# Exploring side-chain swaps in a minibinder against mouse flavin reductase

The target is mouse flavin reductase (NADPH): MTVKKIAIFGATGRTGLTTLAQAVQAGYEVTVLVRDSSRLPSEGPQPAHVVVGDVRQAADVDKTVAGQEAVIVLLGTGNDLSPTTVMSEGTRNIVTAMKAHGVDKVVACTSAFLLWDPTKVPPRLQDVTDDHIRMHKILQESGLKYVAVMPPHIGDQPLTGAYTVTLDGRGPSRVISKHDLGHFMLRCLTTNEYDGHTTYPSHQYD

The starting design is a 71-residue minibinder: QSYFNVNLEGKSEDEIAFILLDEFIEQGGKYPQDDEIFQQIEDELRELGREYGLSEEEVDNILEYVSSLFL

Modelled complex:
Amino acid sequence: MTVKKIAIFGATGRTGLTTLAQAVQAGYEVTVLVRDSSRLPSEGPQPAHVVVGDVRQAADVDKTVAGQEAVIVLLGTGNDLSPTTVMSEGTRNIVTAMKAHGVDKVVACTSAFLLWDPTKVPPRLQDVTDDHIRMHKILQESGLKYVAVMPPHIGDQPLTGAYTVTLDGRGPSRVISKHDLGHFMLRCLTTNEYDGHTTYPSHQYD
Amino acid sequence: QSYFNVNLEGKSEDEIAFILLDEFIEQGGKYPQDDEIFQQIEDELRELGREYGLSEEEVDNILEYVSSLFL
Repeated sequence: MTVKKIAIFGATGRTGLTTLAQAVQAGYEVTVLVRDSSRLPSEGPQPAHVVVGDVRQAADVDKTVAGQEAVIVLLGTGNDLSPTTVMSEGTRNIVTAMKAHGVDKVVACTSAFLLWDPTKVPPRLQDVTDDHIRMHKILQESGLKYVAVMPPHIGDQPLTGAYTVTLDGRGPSRVISKHDLGHFMLRCLTTNEYDGHTTYPSHQYD
Repeated sequence: QSYFNVNLEGKSEDEIAFILLDEFIEQGGKYPQDDEIFQQIEDELRELGREYGLSEEEVDNILEYVSSLFL
């Protein structure tokens, strides 16, 4: 394994928590950026380093990215559907910090709707979807080794490691568990085969 | 036990899908890190979708929208 030091953005979300736990258990030296360290679990695998701050603050992101060998991005907005640029602003800060520190590998998660048809997103979700589109465009234009992960529905089924990855939004199902999604995000650190591609992980669960 | 407090009678399929999506987003936001409750909300959505005749594709679309918000 050539990558050892990573930053995870969005580590306290549903997928972020399992990705963090899996990364620590796999032996990665993980740095996280959190707005509030109390949102990290008090038990189980712990990140090696915690930066308390906000992804929209360039200095906080710079501290988080410094010395890393790769970056994982799992940013979401929760139920706040107001007009937003949080993901795209955070992503600009991440790209800027990565370039400043010579970090060239990023695995970032958005949604399969960017592969399918974002115009069918309900109007109430269009502002958040537009921010995902901006985030994706920033990363595509960055010149970094970007793996775009565009999952279907993220479920709670157990970790299998047996998911199928396709590049066109077509797979055996419209489901990936949060655990298998985290597993795939970390697998992308061990190979260059997905660099510059959009990827769709899915699995037919029992 | 019930997380959806909505009236779906007499509504079109598209209206039902939007109402269920809106309610899922509202209820999911109350329990953002509670996987058991989040799964219970998802299970209720699937049950209501079957009861009111939403296609599997429409339910899958709702679930994907919610997942993209609560990464």

The site combines loops, nonpolar surfaces and basic side chains. The binder's third helix lies against target Phe113, Trp116, Leu125 and His153, and its last few residues pair with the target backbone at Arg14, Thr15, Thr77 and Gly78. Its first helix meets target Pro122 and Arg124, while its second faces target Arg14 and Lys178.

All structures and binding effects here are computed, and would need experiments to confirm them. Each mutant is made from, and compared with, the best design so far, called the baseline.

## 1. Serine in place of Leu63

With serine in place of Leu63, computed binding goes down sharply. The leucine, in the third helix, rests against target His153 and hydrogen-bonds to it through the backbone. The mutant cannot be placed reliably on the target, so any explanation is tentative, but the leucine's nonpolar bulk may help seat the helix.

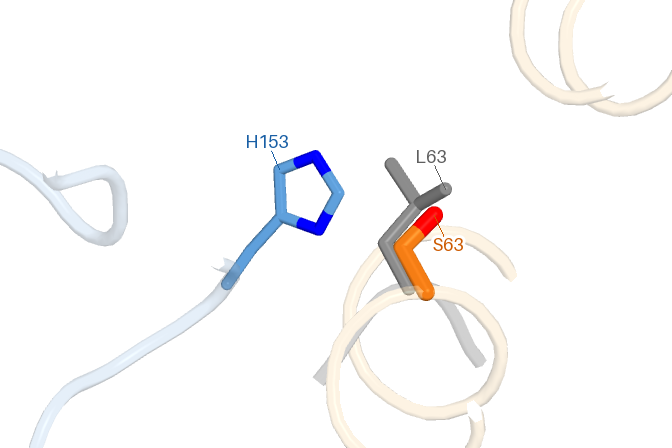
Serine (orange) in place of binder Leu63 (gray), with target His153 (blue). Here and below, any dashes link polar atoms that lie close in one sampled model; the text counts only contacts that most of the models share.

## 2. Leucine in place of Phe70

Leucine in place of Phe70 ranks far worse. In the binder's tail, the phenylalanine lies against target Gly78 and Asn79. No dependable bound structure emerges with leucine. A flat ring may cover this stretch of loop better than a branched side chain can.

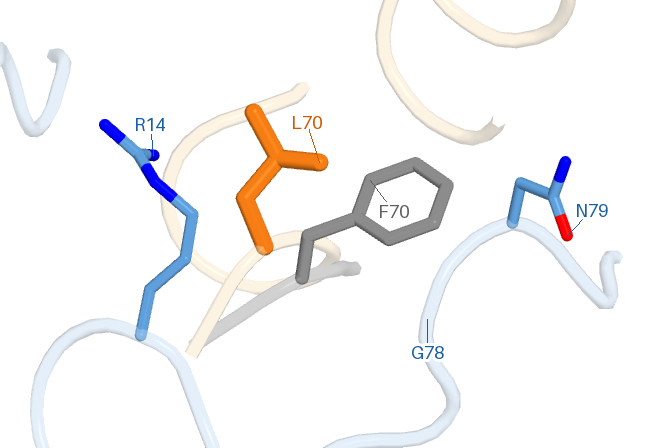
Leucine in place of binder Phe70, with target Arg14, Gly78 and Asn79.

## 3. Valine in place of Tyr65

Computed binding goes down slightly with valine in place of Tyr65. From the third helix, both residues touch target Phe113, Val121, Pro122 and Leu125, but only tyrosine hydrogen-bonds to the backbone of target Lys120. That bond need not be the cause: valine is also short and beta-branched, a shape that tends to suit helices poorly.

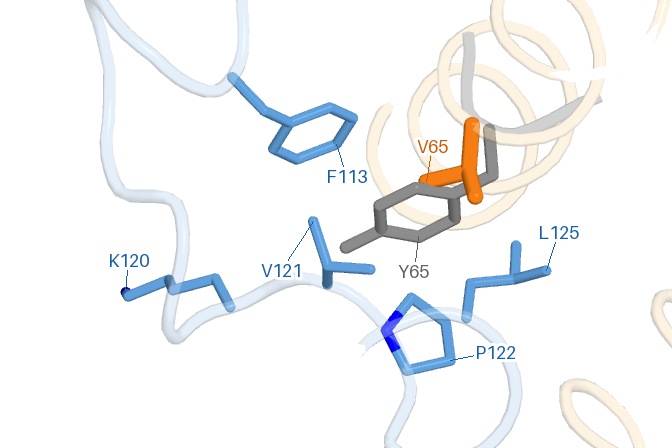
Valine in place of binder Tyr65, with target Phe113, Lys120, Val121, Pro122 and Leu125.

## 4. Aspartate in place of Asn61

Aspartate in place of Asn61 leaves the ranking about level, so the starting design remains the baseline. This third-helix position exchanges a hydrogen bond to target Arg174 for a salt bridge. Elsewhere, hydrogen bonds to the target backbone at Lys120 and Thr77 disappear, perhaps offsetting any benefit from the charge pair.

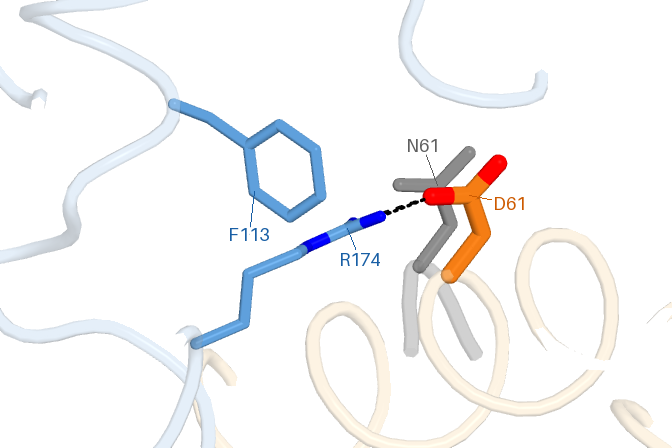
Aspartate in place of binder Asn61, with target Phe113 and Arg174.

## 5. Aspartate in place of Phe18

With aspartate in place of Phe18, computed binding goes up, and this mutant becomes the baseline. The phenylalanine, in the first helix, leans on target Pro122. Aspartate instead engages target Arg124 through a salt bridge and a backbone hydrogen bond. An acid suits that basic neighbor, but the gain could equally come from removing a bulky ring.

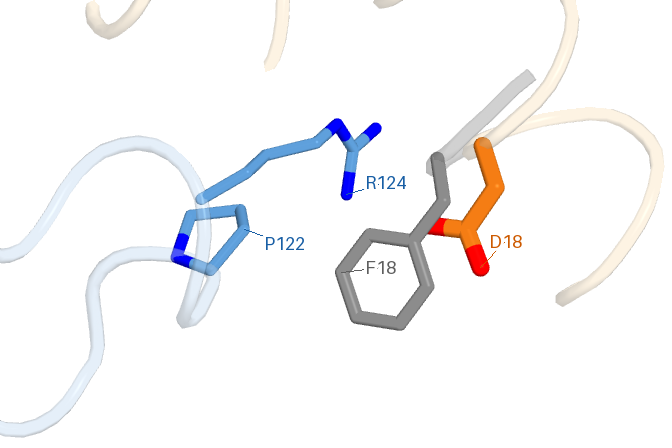
Aspartate in place of binder Phe18, with target Pro122 and Arg124.

## 6. Threonine in place of Glu64

Threonine in place of Glu64 ranks better and joins Asp18 in the baseline. The glutamate, in the third helix, touches target Phe113, Trp116 and His153 and forms a salt bridge with target Arg174. Threonine keeps both aromatic contacts with Phe113 and Trp116, adds target Pro152 and hydrogen-bonds to the backbone of target His153.

Meanwhile, binder Glu57 takes over the salt bridge. A compact side chain with a methyl and a hydroxyl plausibly fits this mixed surface better than a long, charged one.

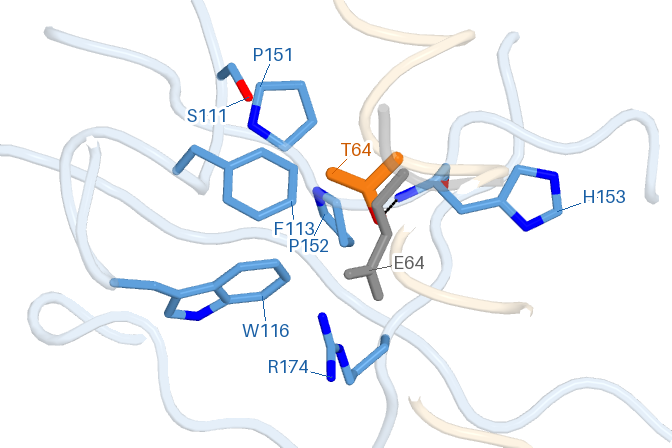
Threonine in place of binder Glu64, with target Phe113, Trp116, Pro152, His153 and Arg174.

## 7. Serine in place of Leu63, on the current baseline

Serine in place of Leu63, now alongside Asp18 and Thr64, ranks worse. Serine still touches target His153, but binder Asn61 loses its contacts with target Phe113 and Arg174. Merely reaching the histidine seems insufficient, and leucine may also support the helix's position.

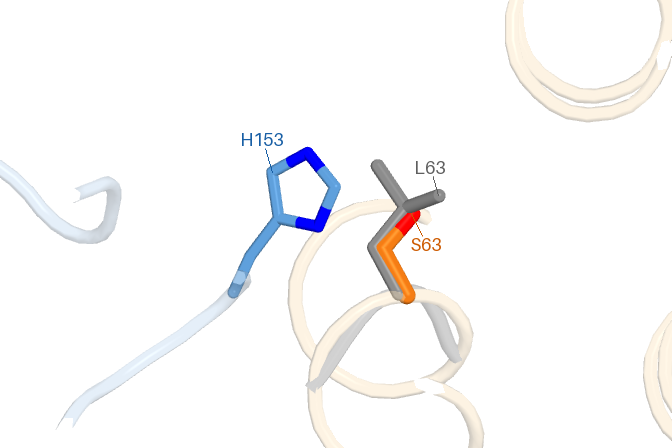
Serine in place of binder Leu63, beside target His153.

## 8. Tyrosine in place of Gln33

Computed binding hardly moves with tyrosine in place of Gln33, and the swap is not kept. The glutamine, in a binder loop, hydrogen-bonds to the backbone of target Thr12. Tyrosine instead lies against target Gly13 and Arg39, hydrogen-bonding to the latter. The loss of binder Glu57's salt bridge and a backbone bond to target Thr77 may cancel these additions.

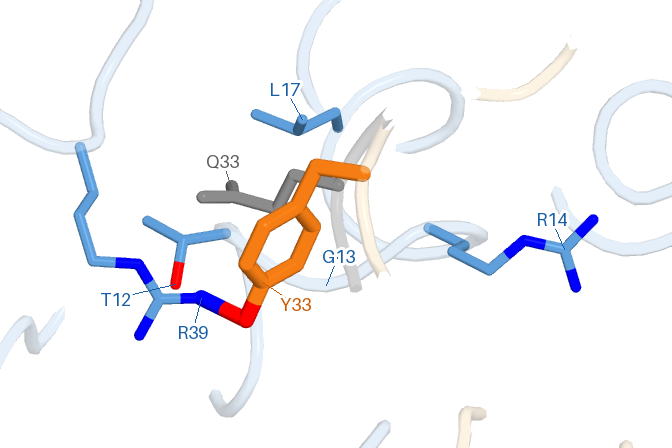
Tyrosine in place of binder Gln33, with target Thr12, Gly13 and Arg39.

## 9. Glutamine in place of Gly29, tryptophan in place of Leu71

Glutamine in place of Gly29, together with tryptophan in place of Leu71, sends computed binding steeply down. In the first helix, glycine only grazes target Asn79, whereas glutamine rests on it and bonds to its backbone. At the binder's tip, leucine touches target Leu74 and Cys109; tryptophan leaves Cys109 and spreads across target Gly10 and Leu74 to Gly76.

The added contacts do not explain the drop. The large ring might strain the tail's fit, but neither swap is tested alone.

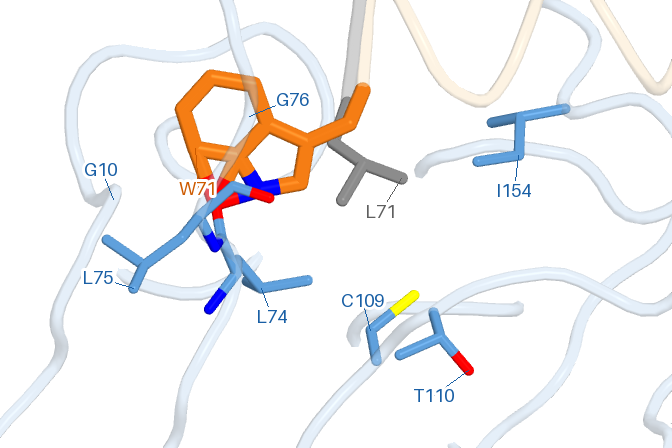
Tryptophan in place of binder Leu71, with target Gly10, Leu74, Leu75, Gly76 and Cys109.

## 10. Tyrosines in place of Phe38 and Phe70

The mutant with tyrosine in place of both Phe38 and Phe70 ranks about the same, leaving the baseline unchanged. Position 38, in the second helix, still rests on target Arg14, and position 70 still covers target Gly78 and Asn79. Both rings are preserved, and their new hydroxyls show no hydrogen bonds to the target.

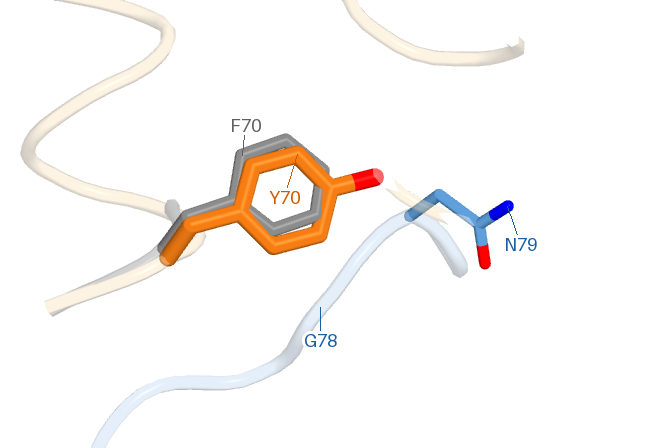
Tyrosine in place of binder Phe70, with target Gly78 and Asn79.

## 11. Leucine in place of Tyr65

Leucine in place of Tyr65 holds computed binding steady and is not adopted here. It retains tyrosine's contacts with target Phe113, Val121, Pro122 and Leu125, so this nonpolar patch apparently needs no aromatic partner. Leucine's greater reach and better fit to a helix may explain why it avoids valine's small penalty.

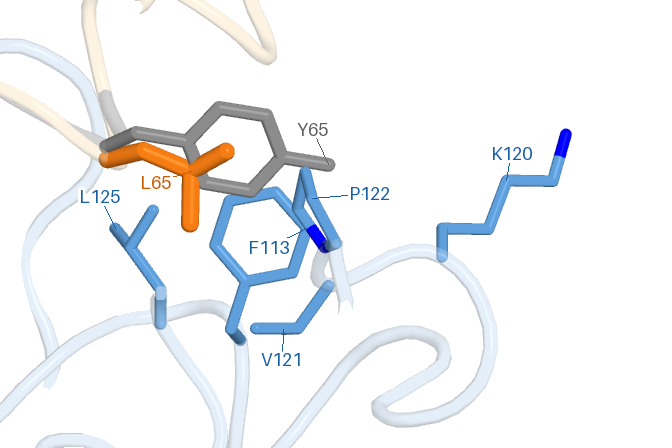
Leucine in place of binder Tyr65, with target Phe113, Val121, Pro122 and Leu125.

## 12. Isoleucine in place of Val59

Isoleucine in place of Val59 ranks worse. Neither residue makes lasting contact with the target, yet binder Asn61 and Thr64, further along the third helix, both lose touch with target Phe113. The effect is probably indirect, with the extra bulk shifting how the helix sits.

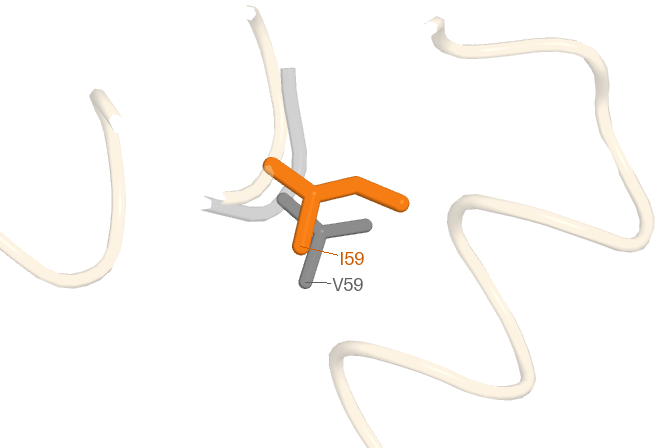
Isoleucine in place of binder Val59, with no target residue near enough to draw.

## 13. Glutamine in place of Asn61

Computed binding goes down with glutamine in place of Asn61. Asparagine touches target Phe113 and hydrogen-bonds to target Arg174; glutamine gives up both for target Trp116. Since the similarly sized aspartate is tolerated in mutant 4, length appears to matter more here than keeping the amide.

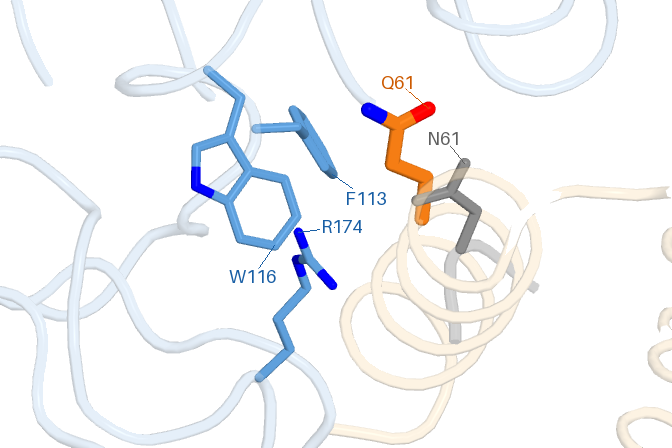
Glutamine in place of binder Asn61, with target Phe113, Trp116 and Arg174.

## 14. Histidine in place of Gln33

Histidine in place of Gln33 makes little difference to the ranking, so glutamine stays. Histidine preserves the bond to the backbone of target Thr12 while also touching and hydrogen-bonding to target Arg39. As with tyrosine, reaching this arginine brings no net predicted benefit.

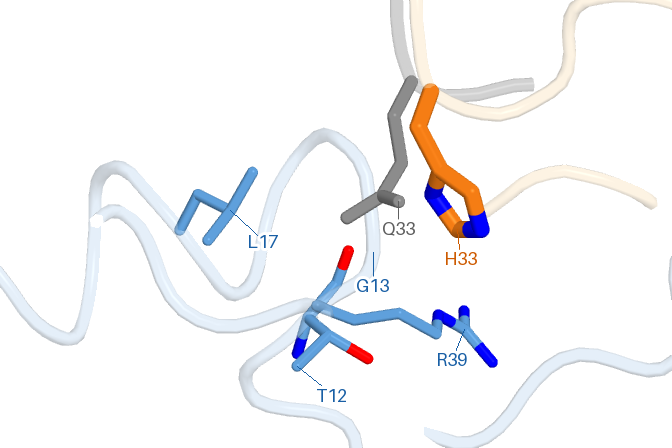
Histidine in place of binder Gln33, with target Thr12, Gly13, Leu17 and Arg39.

## 15. Glutamate in place of Pro32, leucine in place of Tyr65

With glutamate in place of Pro32 and leucine in place of Tyr65, computed binding goes up, and both swaps enter the baseline. Loop position 32 only brushes target Arg14 before and after, and position 65 keeps its nonpolar partners. Binder Ile25 gains contact with target Leu81, while binder Asp35 loses its salt bridge to target Arg14.

Leucine alone is neutral in mutant 11, which points to Glu32 or to the combination. The contacts offer no clear mechanism.

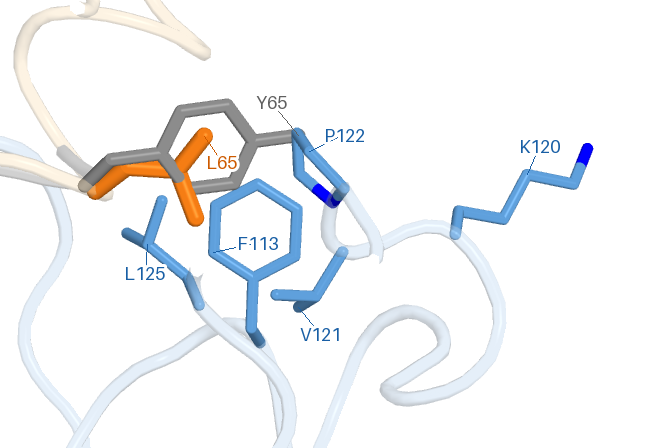
Leucine in place of binder Tyr65, with target Phe113, Lys120, Val121, Pro122 and Leu125.

## 16. Proline in place of Asp35, tyrosine in place of Phe38

Proline in place of Asp35, paired with tyrosine in place of Phe38, ranks worse. The aspartate, in the second helix, forms a salt bridge with target Lys178 despite lying near the like charge of target Asp156. Proline scarcely reaches either, while the ring at position 38 stays on target Arg14.

Proline is the likelier cause, since it removes a charge pair, can distort a helix, and accompanies a swap tolerated in mutant 10. It is not tested alone, however.

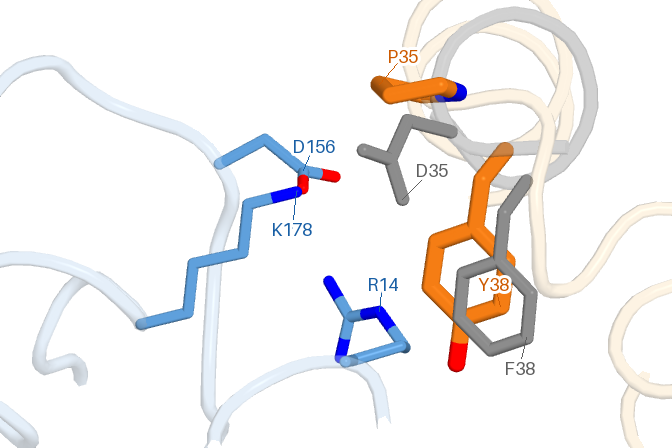
Proline in place of binder Asp35 and tyrosine in place of binder Phe38, with target Arg14, Asp156 and Lys178.

## 17. Tyrosine in place of Phe38, alanine in place of Ser68

Tyrosine in place of Phe38 and alanine in place of Ser68 leave computed binding essentially unchanged, and neither is kept. The ring again rests on target Arg14. In the third helix, serine only skims target Ser111 and His132, as does alanine, which also grazes target Gly76. The binder's serine hydroxyl seems to contribute little.

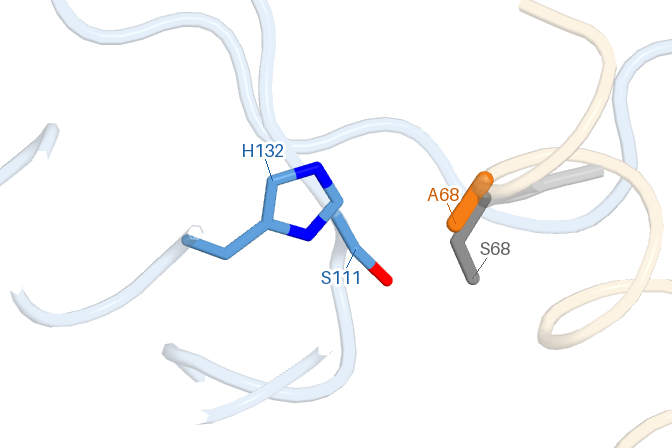
Alanine in place of binder Ser68, with target Ser111 and His132.

## 18. Alanine in place of Asp18

Alanine in place of Asp18 ranks on a par with the baseline, which keeps its aspartate. The salt bridge and backbone hydrogen bond to target Arg124 vanish, and alanine finds no stable partner. This suggests that the gain in mutant 5 owes more to removing phenylalanine than to adding a charge.

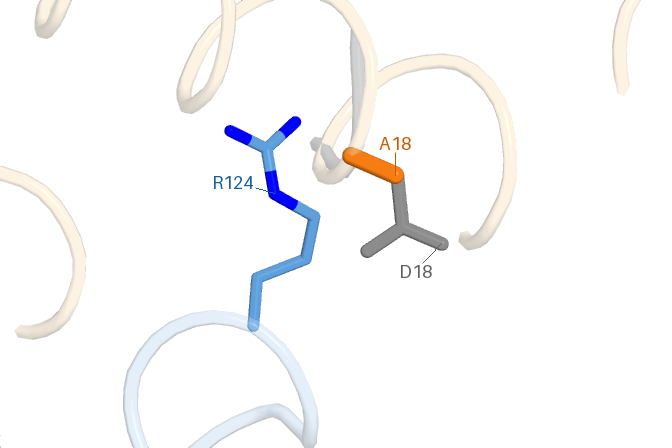
Alanine in place of binder Asp18, with target Arg124.

## What this target wants from a binder

The best design overall is mutant 15: QSYFNVNLEGKSEDEIADILLDEFIEQGGKYEQDDEIFQQIEDELRELGREYGLSEEEVDNILTLVSSLFL

It carries aspartate in place of Phe18, glutamate in place of Pro32, threonine in place of Glu64 and leucine in place of Tyr65. It ranks far better than the start, and its interface is predicted with confidence.

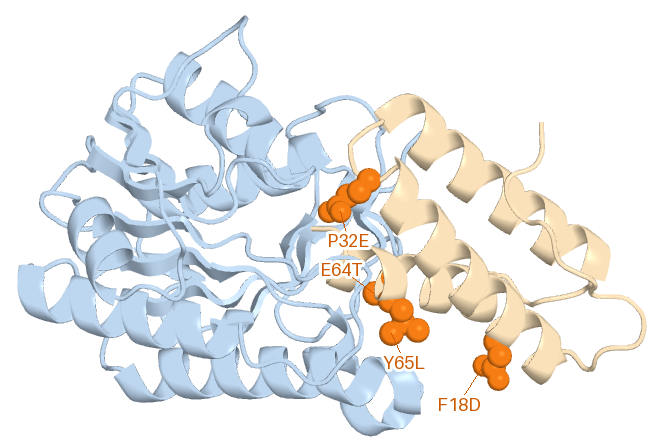
The final complex, with the target pale blue, the binder pale orange and side chains that differ from the start as orange spheres.

The predictions favor an interface built on the binder's third helix and tail. They prefer a short polar residue at 61 facing target Arg174, leucine at 63 beside target His153, and threonine at 64 against target Phe113, Trp116 and Pro152. Leucine or tyrosine suits 65, and an aromatic ring suits 70, over target Gly78 and Asn79. Binder Leu69 and Leu71 combine nonpolar contacts with bonds to the target backbone.

Around this core, the favored design has a small residue at 18, a ring at 38 on target Arg14, and acids at 22, 35 and 57 facing target Arg124, Lys178 and Arg174, respectively. Glu32 is favored in company with Leu65.

The predictions discourage serine at 63, leucine at 70, longer side chains at 59 and 61 and, mildly, valine at 65. They also disfavor Gln29 with Trp71, and Pro35 with Tyr38, though only as tested pairs. Overall, they reward side chains of fitting size and shape more consistently than extra hydrogen bonds or salt bridges.